The target is a DUF1871 domain-containing protein from Bacillota.

Target sequence: MKYNKIEKIINDWDPINLFPYSPPDEYRTEIEKIYNSCDKVCDKEALGRLIYKVFVDEFGDDVFKFNVNKCVEIAGLILSEDTL

Starting nanobody, numbered sequentially along the chain: QVQLVESGGGLVQAGGSLRLSCAASRRPFIARSMAWFRQAPGKEREFVAKIDRIGRTTTYGDSVKGRFTISRDNAEYLVYLQMDSLKPEDTAVYYCAAGVDDDDLIGPEYFDYWGQGTQVTVSS

Here is the predicted structure of the unmutated complex.
Amino acid sequence: MKYNKIEKIINDWDPINLFPYSPPDEYRTEIEKIYNSCDKVCDKEALGRLIYKVFVDEFGDDVFKFNVNKCVEIAGLILSEDTL
Amino acid sequence: QVQLVESGGGLVQAGGSLRLSCAASRRPFIARSMAWFRQAPGKEREFVAKIDRIGRTTTYGDSVKGRFTISRDNAEYLVYLQMDSLKPEDTAVYYCAAGVDDDDLIGPEYFDYWGQGTQVTVSS
């Protein structure tokens, strides 16, 4: 799973609407946690739950408003065949 | 662990200026409104200023409008209060706070994170 693909998808998603008011690398912590934690067995459901946990742990569920199902959709984009 | 830390308080003559800083951890800062409150001895905590999560909308208490300016640095997780034309009535402990990002909510009950405060004393 490529770091740059995770970075692009998370930054394009911008789930707490940080851009352009925060530096372009503000999600670095979340991206690194996702990249480092899912190098083994990481299907779409497991990656989705990981993404959900990373964002809730970092921001709280009062700021991060997406549910696990949305995080599974994002995981699907990360795991899809590279076409871009 | 302390999540908001104020600095820059001190003794200043009336008519003078001070700049307060608040260093924040990431969690109380990102995507939240930041505010300053103050409390003088024997008085209730008073709203001073608030800035929205992106730094666009600011709100001020009536007693400080035109004299105080709140700002934030989203890259460094810093909040500032520039205090000009200080009066003895501005003497108080000043608190940095973080809470729900809603322009209408200025009561202390809407702020979940609080610093320990910095003393500002304005002599005549």
């Amino acid at each position: 799973m490529k770091y740059n693909k995770i970075e692009k998808i998370i930054n394009d998603w911008d789930p707490i609407n940080l851009f352009p008011y925060s530096p372009p690398d503000e999600y670095r912590t979340e991206i690194e946690k996702i990249y480092n934690s899912c190098d083994k067995v990481c299907d779409k459901e497991a990656l989705g739950r990981l993404i959900y946990k990373v964002f809730v742990d970092e921001f709280g569920d009062d700021v991060f408003k997406f549910n696990v199902n949305k995080c599974v959709e994002i995981a699907g984009l990360i795991l899809s065949e590279d076409t871009l | 662990q302390v999540q908001l830390v104020e600095s820059g308080g001190g003794l200043v003559q009336a008519g003078g200026s001070l700049r307060l800083s608040c260093a924040a951890s990431r969690r109380p800062f990102i995507a939240r409104s930041m505010a300053w409150f103050r409390q003088a001895p024997g008085k209730e905590r008073e709203f001073v200023a608030k800035i929205d999560r992106i730094g666009r909308t600011t709100t001020y208490g009536d007693s400080v409008k035109g004299r105080f300016t709140i700002s934030r640095d989203n890259a460094e997780y810093l909040v500032y209060l520039q205090m000009d034309s200080l009066k003895p009535e501005d003497t108080a402990v000043y608190y940095c706070a973080a809470g729900v990002d809603d322009d209408d909510l200025i009561g202390p009950e809407y702020f979940d994170y609080w610093g320990q405060g910095t003393q500002v004393t304005v002599s005549s």

Every structure and binding outcome here comes from computation, not experiment.

## Variant 1

Q: What do A31G in the nanobody's CDR1 and R53K and R56L in CDR2 do together?

A: Predicted binding is stronger, and this becomes the template. G31 grazes target I16 and V63, as alanine did, and now L18. K53 keeps arginine's hydrogen bond to the target's I16 backbone but loses those made with N17. L56 gives up a hydrogen bond to target Y21. These contacts do not explain the gain.

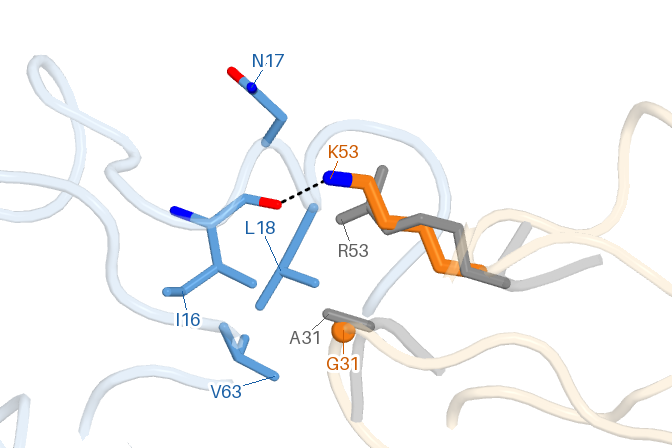
R53K and A31G near target I16, N17, L18 and V63, with old side chains gray, new ones orange and target residues blue. Dashes in these pictures mark polar contacts in a single prediction; the text goes by what most predictions agree on, which may be fewer bonds.

## Variant 2

Q: How do P28A in CDR1 and L105G in CDR3 fare?

A: The variant comes out ahead in the prediction and becomes the template. Neither position holds a steady contact with the target, before or after. Both mutations allow more backbone freedom, so the effect may lie in how the loops settle.

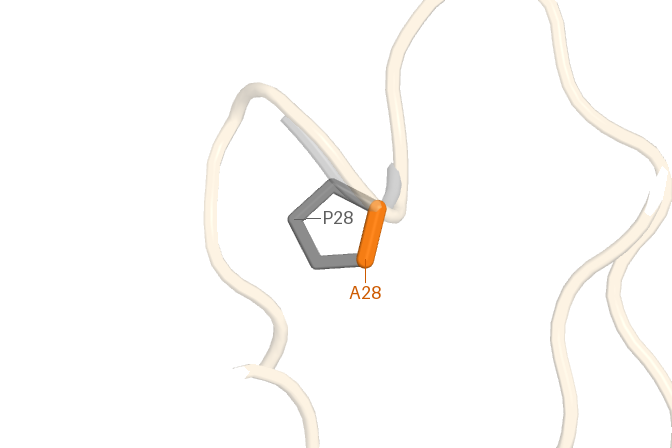
P28A, with no target residue close enough to draw.

## Variant 3

Q: What happens with I54Y and L56V in CDR2?

A: The pair is predicted to be tolerated, without gain, so the template stays. Both positions rest against target Y21 in the template and the variant. Y54 adds a hydrogen bond to the target's N17 backbone, while framework A75 loses contact with target P23. These changes may offset each other.

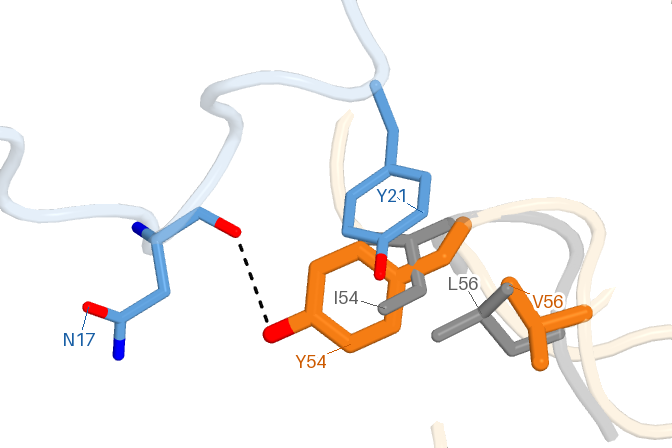
I54Y and L56V beside target N17 and Y21.

## Variant 4

Q: What about R26V and I30T in CDR1?

A: Predicted binding is far weaker, and the template stands. The variant cannot be placed reliably on the target. In the template, R26 forms salt bridges with target E26, E30 and E58, hydrogen-bonds to the E26 backbone and leans on F59. I30 nestles against target L18, E26 and F59. Valine removes the charge and threonine makes a greasy contact more polar; either could be costly.

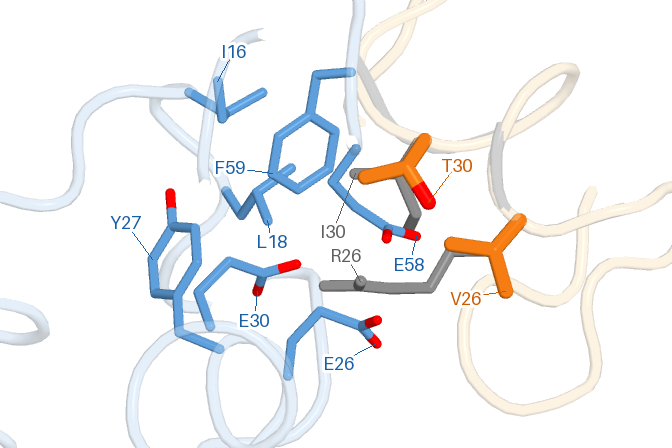
R26V and I30T, laid onto the template's pose, near target L18, E26, E30, E58 and F59.

## Variant 5

Q: How does CDR1 respond to R27K, I30F and G31V?

A: The combination is predicted to be severely damaging and is dropped. No dependable binding arrangement emerges. The template's R27 lies against target F59 and hydrogen-bonds to its backbone, which lysine may not reproduce. Added bulk at binder positions 30 and 31 might also crowd the surface around target L18.

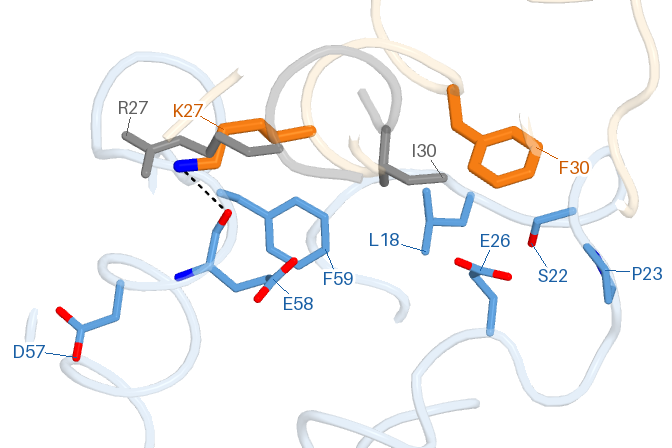
I30F and R27K near target L18, E26, E58 and F59.

## Variant 6

Q: What follows from G31A in CDR1 with D102L in CDR3?

A: This variant falls behind in the prediction, leaving the template in place. Like glycine, A31 only brushes target I16, L18 and V63, and position 102 has no steady contact either way. Binder K53, however, loses its hydrogen bond to the target's I16 backbone. A small shift in fit could be responsible, caused by either mutation.

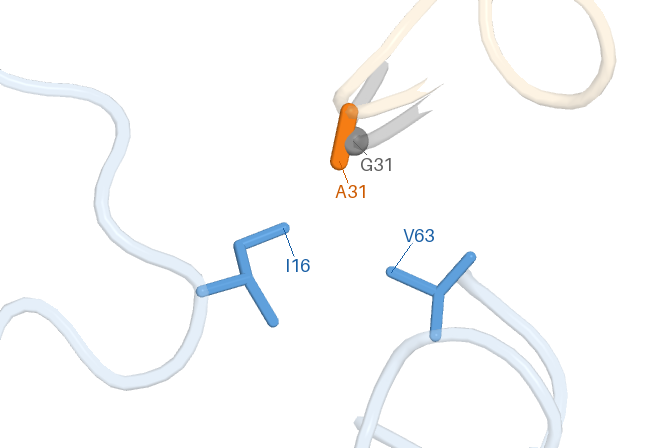
G31A beside target I16 and V63.

## Variant 7

Q: Where do R32K in CDR1 and V100F in CDR3 lead?

A: Predicted binding is weaker, so neither is kept. K32 preserves arginine's salt bridge to target D62 and its contact with V63. F100 touches target K65, whereas valine sat against D62. Lysine's different geometry or the larger ring may be at fault, but the contacts do not settle it.

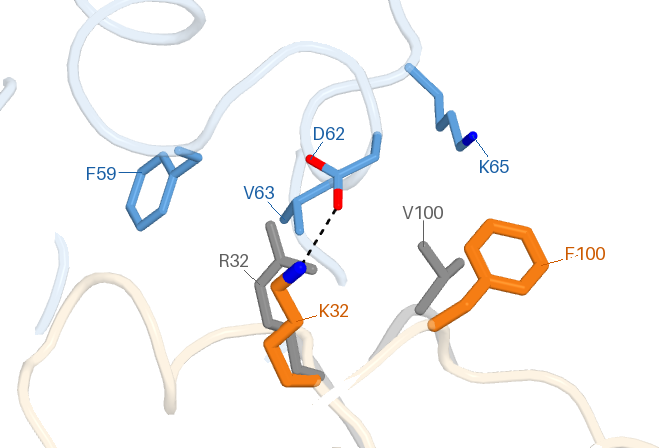
R32K and V100F near target F59, D62, V63 and K65.

## Variant 8

Q: And R32I with V100L at those same positions?

A: The variant comes out far behind in the prediction and is set aside. I32 still meets target V63, and L100 stays against D62, but the salt bridge from position 32 is gone. Leaving that target aspartate beside nonpolar side chains, without its positive partner, plausibly contributes to the drop.

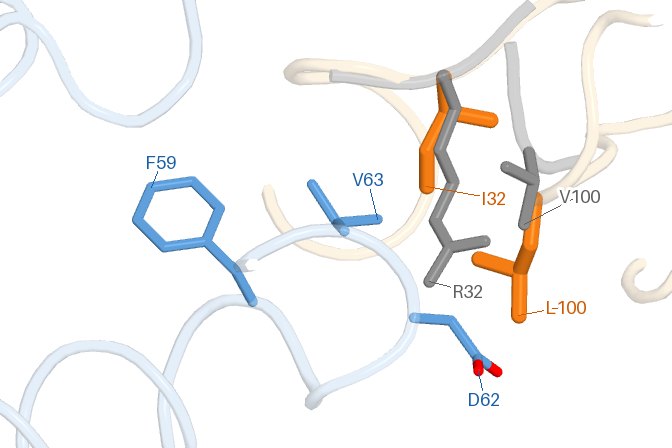
R32I and V100L near target F59, D62 and V63.

## Variant 9

Q: What is the effect of R27Y and I30F in CDR1, plus V100I in CDR3?

A: Predicted binding weakens sharply, and the template holds. The modelled placement is too uncertain to read new contacts. The mutations replace R27 and I30, both against target F59, and V100 beside target D62. I30F recurs from variant 5, which casts suspicion on the ring without isolating it.

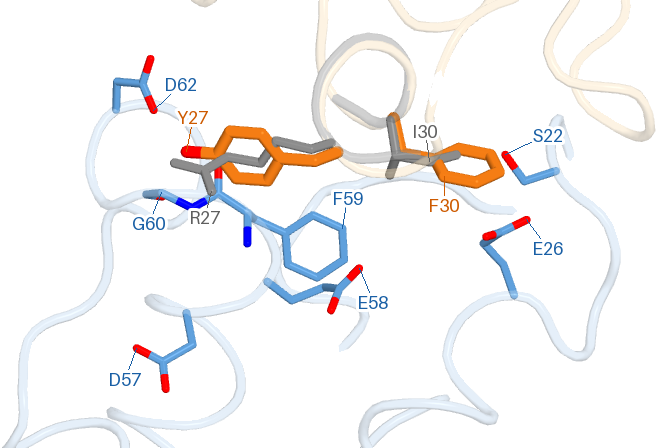
I30F and R27Y, laid onto the template's pose, near target E26, E58, F59 and D62.

## Variant 10

Q: How do R26N and R27M in CDR1 compare with the template?

A: They are predicted to be very damaging and are not carried forward. Again the nanobody finds no convincing position. Asparagine cannot replace R26's salt bridges to target E26, E30 and E58. Methionine could cover target F59 but lacks arginine's charge. With I30 untouched, the result suggests that at least one of these arginines matters greatly.

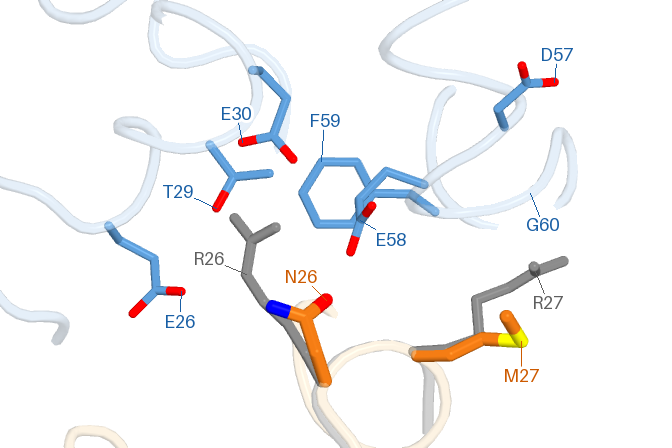
R26N and R27M, laid onto the template's pose, near target E26, E30, E58 and F59.

## Variant 11

Q: What comes of L56F in CDR2 and D112M in CDR3?

A: Predicted binding is about unchanged, and the template remains. F56 loses leucine's contact with target Y21. D112 had placed a negative charge near target D62, which the neutral M112 merely skims. Relieved repulsion might balance the lost contact, or both may matter little.

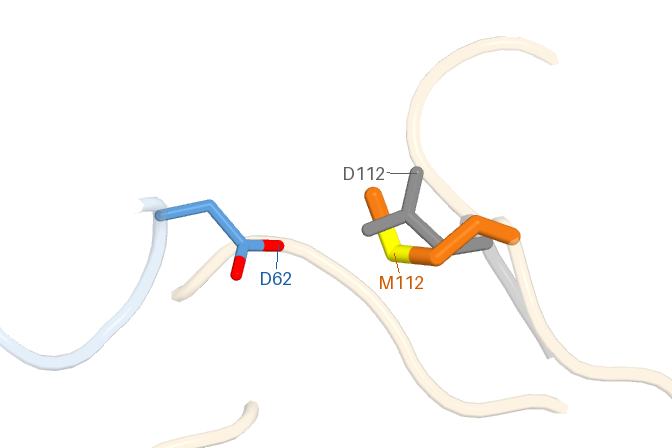
D112M beside target D62.

## Variant 12

Q: What do I30V and S33A do in CDR1?

A: The pair is predicted to be advantageous and enters the template. V30 keeps isoleucine's contacts with target L18, E26 and F59 while being one carbon smaller. Position 33 has no steady target contact as either residue, and binder A75 leaves target P23. Valine may fit more comfortably, or alanine may help the loop, but the contacts show no clear cause.

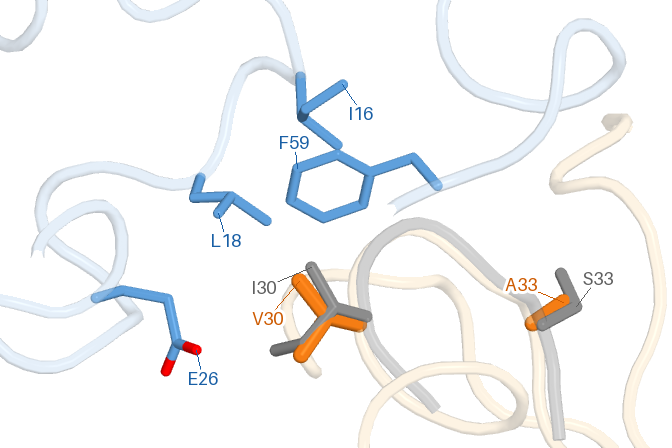
I30V and S33A near target I16, L18, E26 and F59.

## Variant 13

Q: How does the template take V30Y and R32I in CDR1?

A: It falls far behind in the prediction, so both are discarded. No trustworthy complex is modelled. Tyrosine brings a large ring where valine met target L18, E26 and F59, and isoleucine cannot form R32's salt bridge to target D62. Crowding, lost charge or both could explain it.

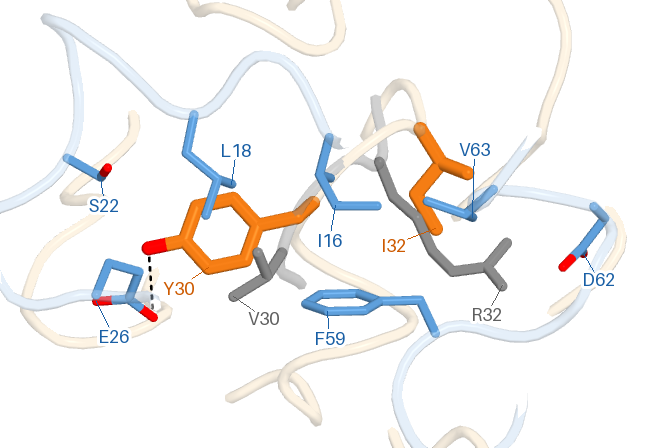
V30Y and R32I near target L18, E26, F59, D62 and V63.

## Variant 14

Q: What if V30Y comes with K53L in CDR2?

A: Predicted binding is much weaker, and the template is retained. The docking is uncertain even with R32 intact. In the template, K53 hydrogen-bonds to the target's I16 backbone and rests on N17; leucine's side chain cannot donate such a bond. The ring at position 30 also remains a suspect.

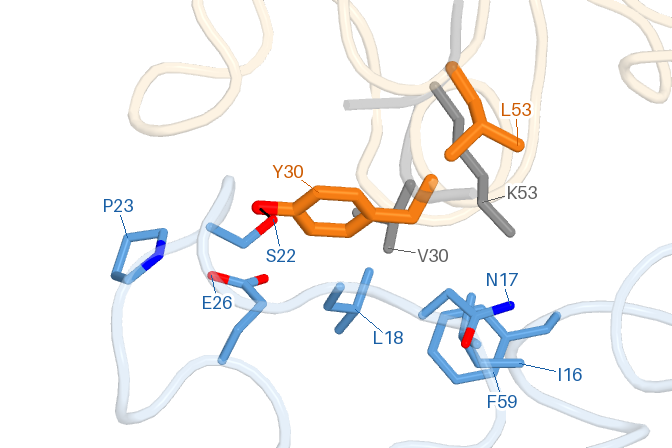
V30Y and K53L near target I16, N17, L18, E26 and F59.

## Variant 15

Q: What results from V30W in CDR1 and D112Y in CDR3?

A: The prediction puts this variant far behind, and it is not adopted. W30 keeps valine's partners, reaches target S22 and hydrogen-bonds to target E26, while Y112 only grazes target D62. Yet K53 loses its bond to the target's I16 backbone, and L56 leaves target Y21. The bulky ring may lever CDR2 away, so local gains need not improve the whole interface.

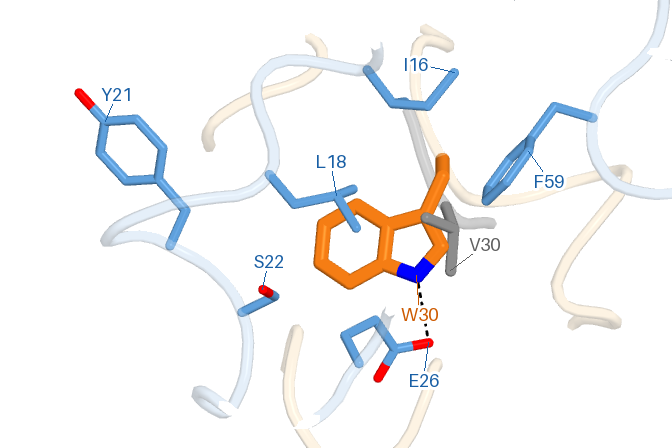
V30W among target I16, L18, Y21, S22, E26 and F59.

## Variant 16

Q: How do V100T and F111Y in CDR3 fare?

A: They are predicted to be tolerated but bring no advantage, so the template stays. T100 sits more firmly against target D62 than valine, which now only brushed it. Position 111 has no steady target contact with either ring. Both mutations add a hydroxyl with little change in shape, apparently to little effect.

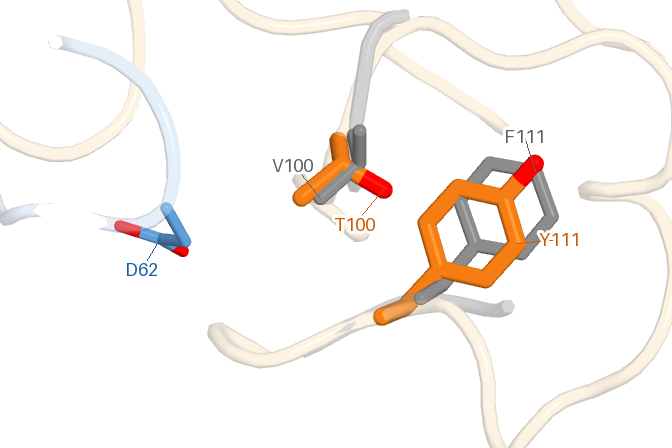
V100T and F111Y with target D62.

## What the predictions favor

The best design is variant 12, carrying P28A, I30V, A31G, S33A, R53K, R56L and L105G. Its predicted binding is far stronger than the starting nanobody's, with a confidently modelled interface.

Final sequence: QVQLVESGGGLVQAGGSLRLSCAASRRAFVGRAMAWFRQAPGKEREFVAKIDKIGLTTTYGDSVKGRFTISRDNAEYLVYLQMDSLKPEDTAVYYCAAGVDDDDGIGPEYFDYWGQGTQVTVSS

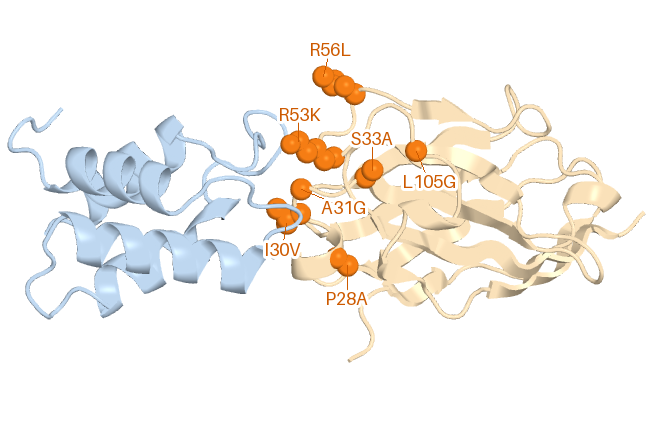
The final complex, with the target pale blue, the binder pale orange and side chains that differ from the start as orange spheres.

Mutations always came in groups, so these preferences are inferences. The predictions favor a positively charged CDR1: R26 facing target E26, E30 and E58, R27 against target F59, and R32 pairing with target D62. Binder position 30 suits a compact, branched hydrophobic residue against target L18, E26 and F59, with glycine beside it at 31.

In CDR2, the favored design has lysine at 53 bonding to the target's I16 backbone, and hydrophobic residues at 54 and 56, where there is some latitude, against target Y21. Framework N74 and Y77 hydrogen-bond to the target's Y21 backbone and E26, respectively, though neither was varied. CDR3 makes little contact, and removing the charge at 112 brought no predicted gain in the combinations tried.

Avoid aromatic rings at binder position 30, loss of the CDR1 arginines, and changes that cost K53 its backbone hydrogen bond.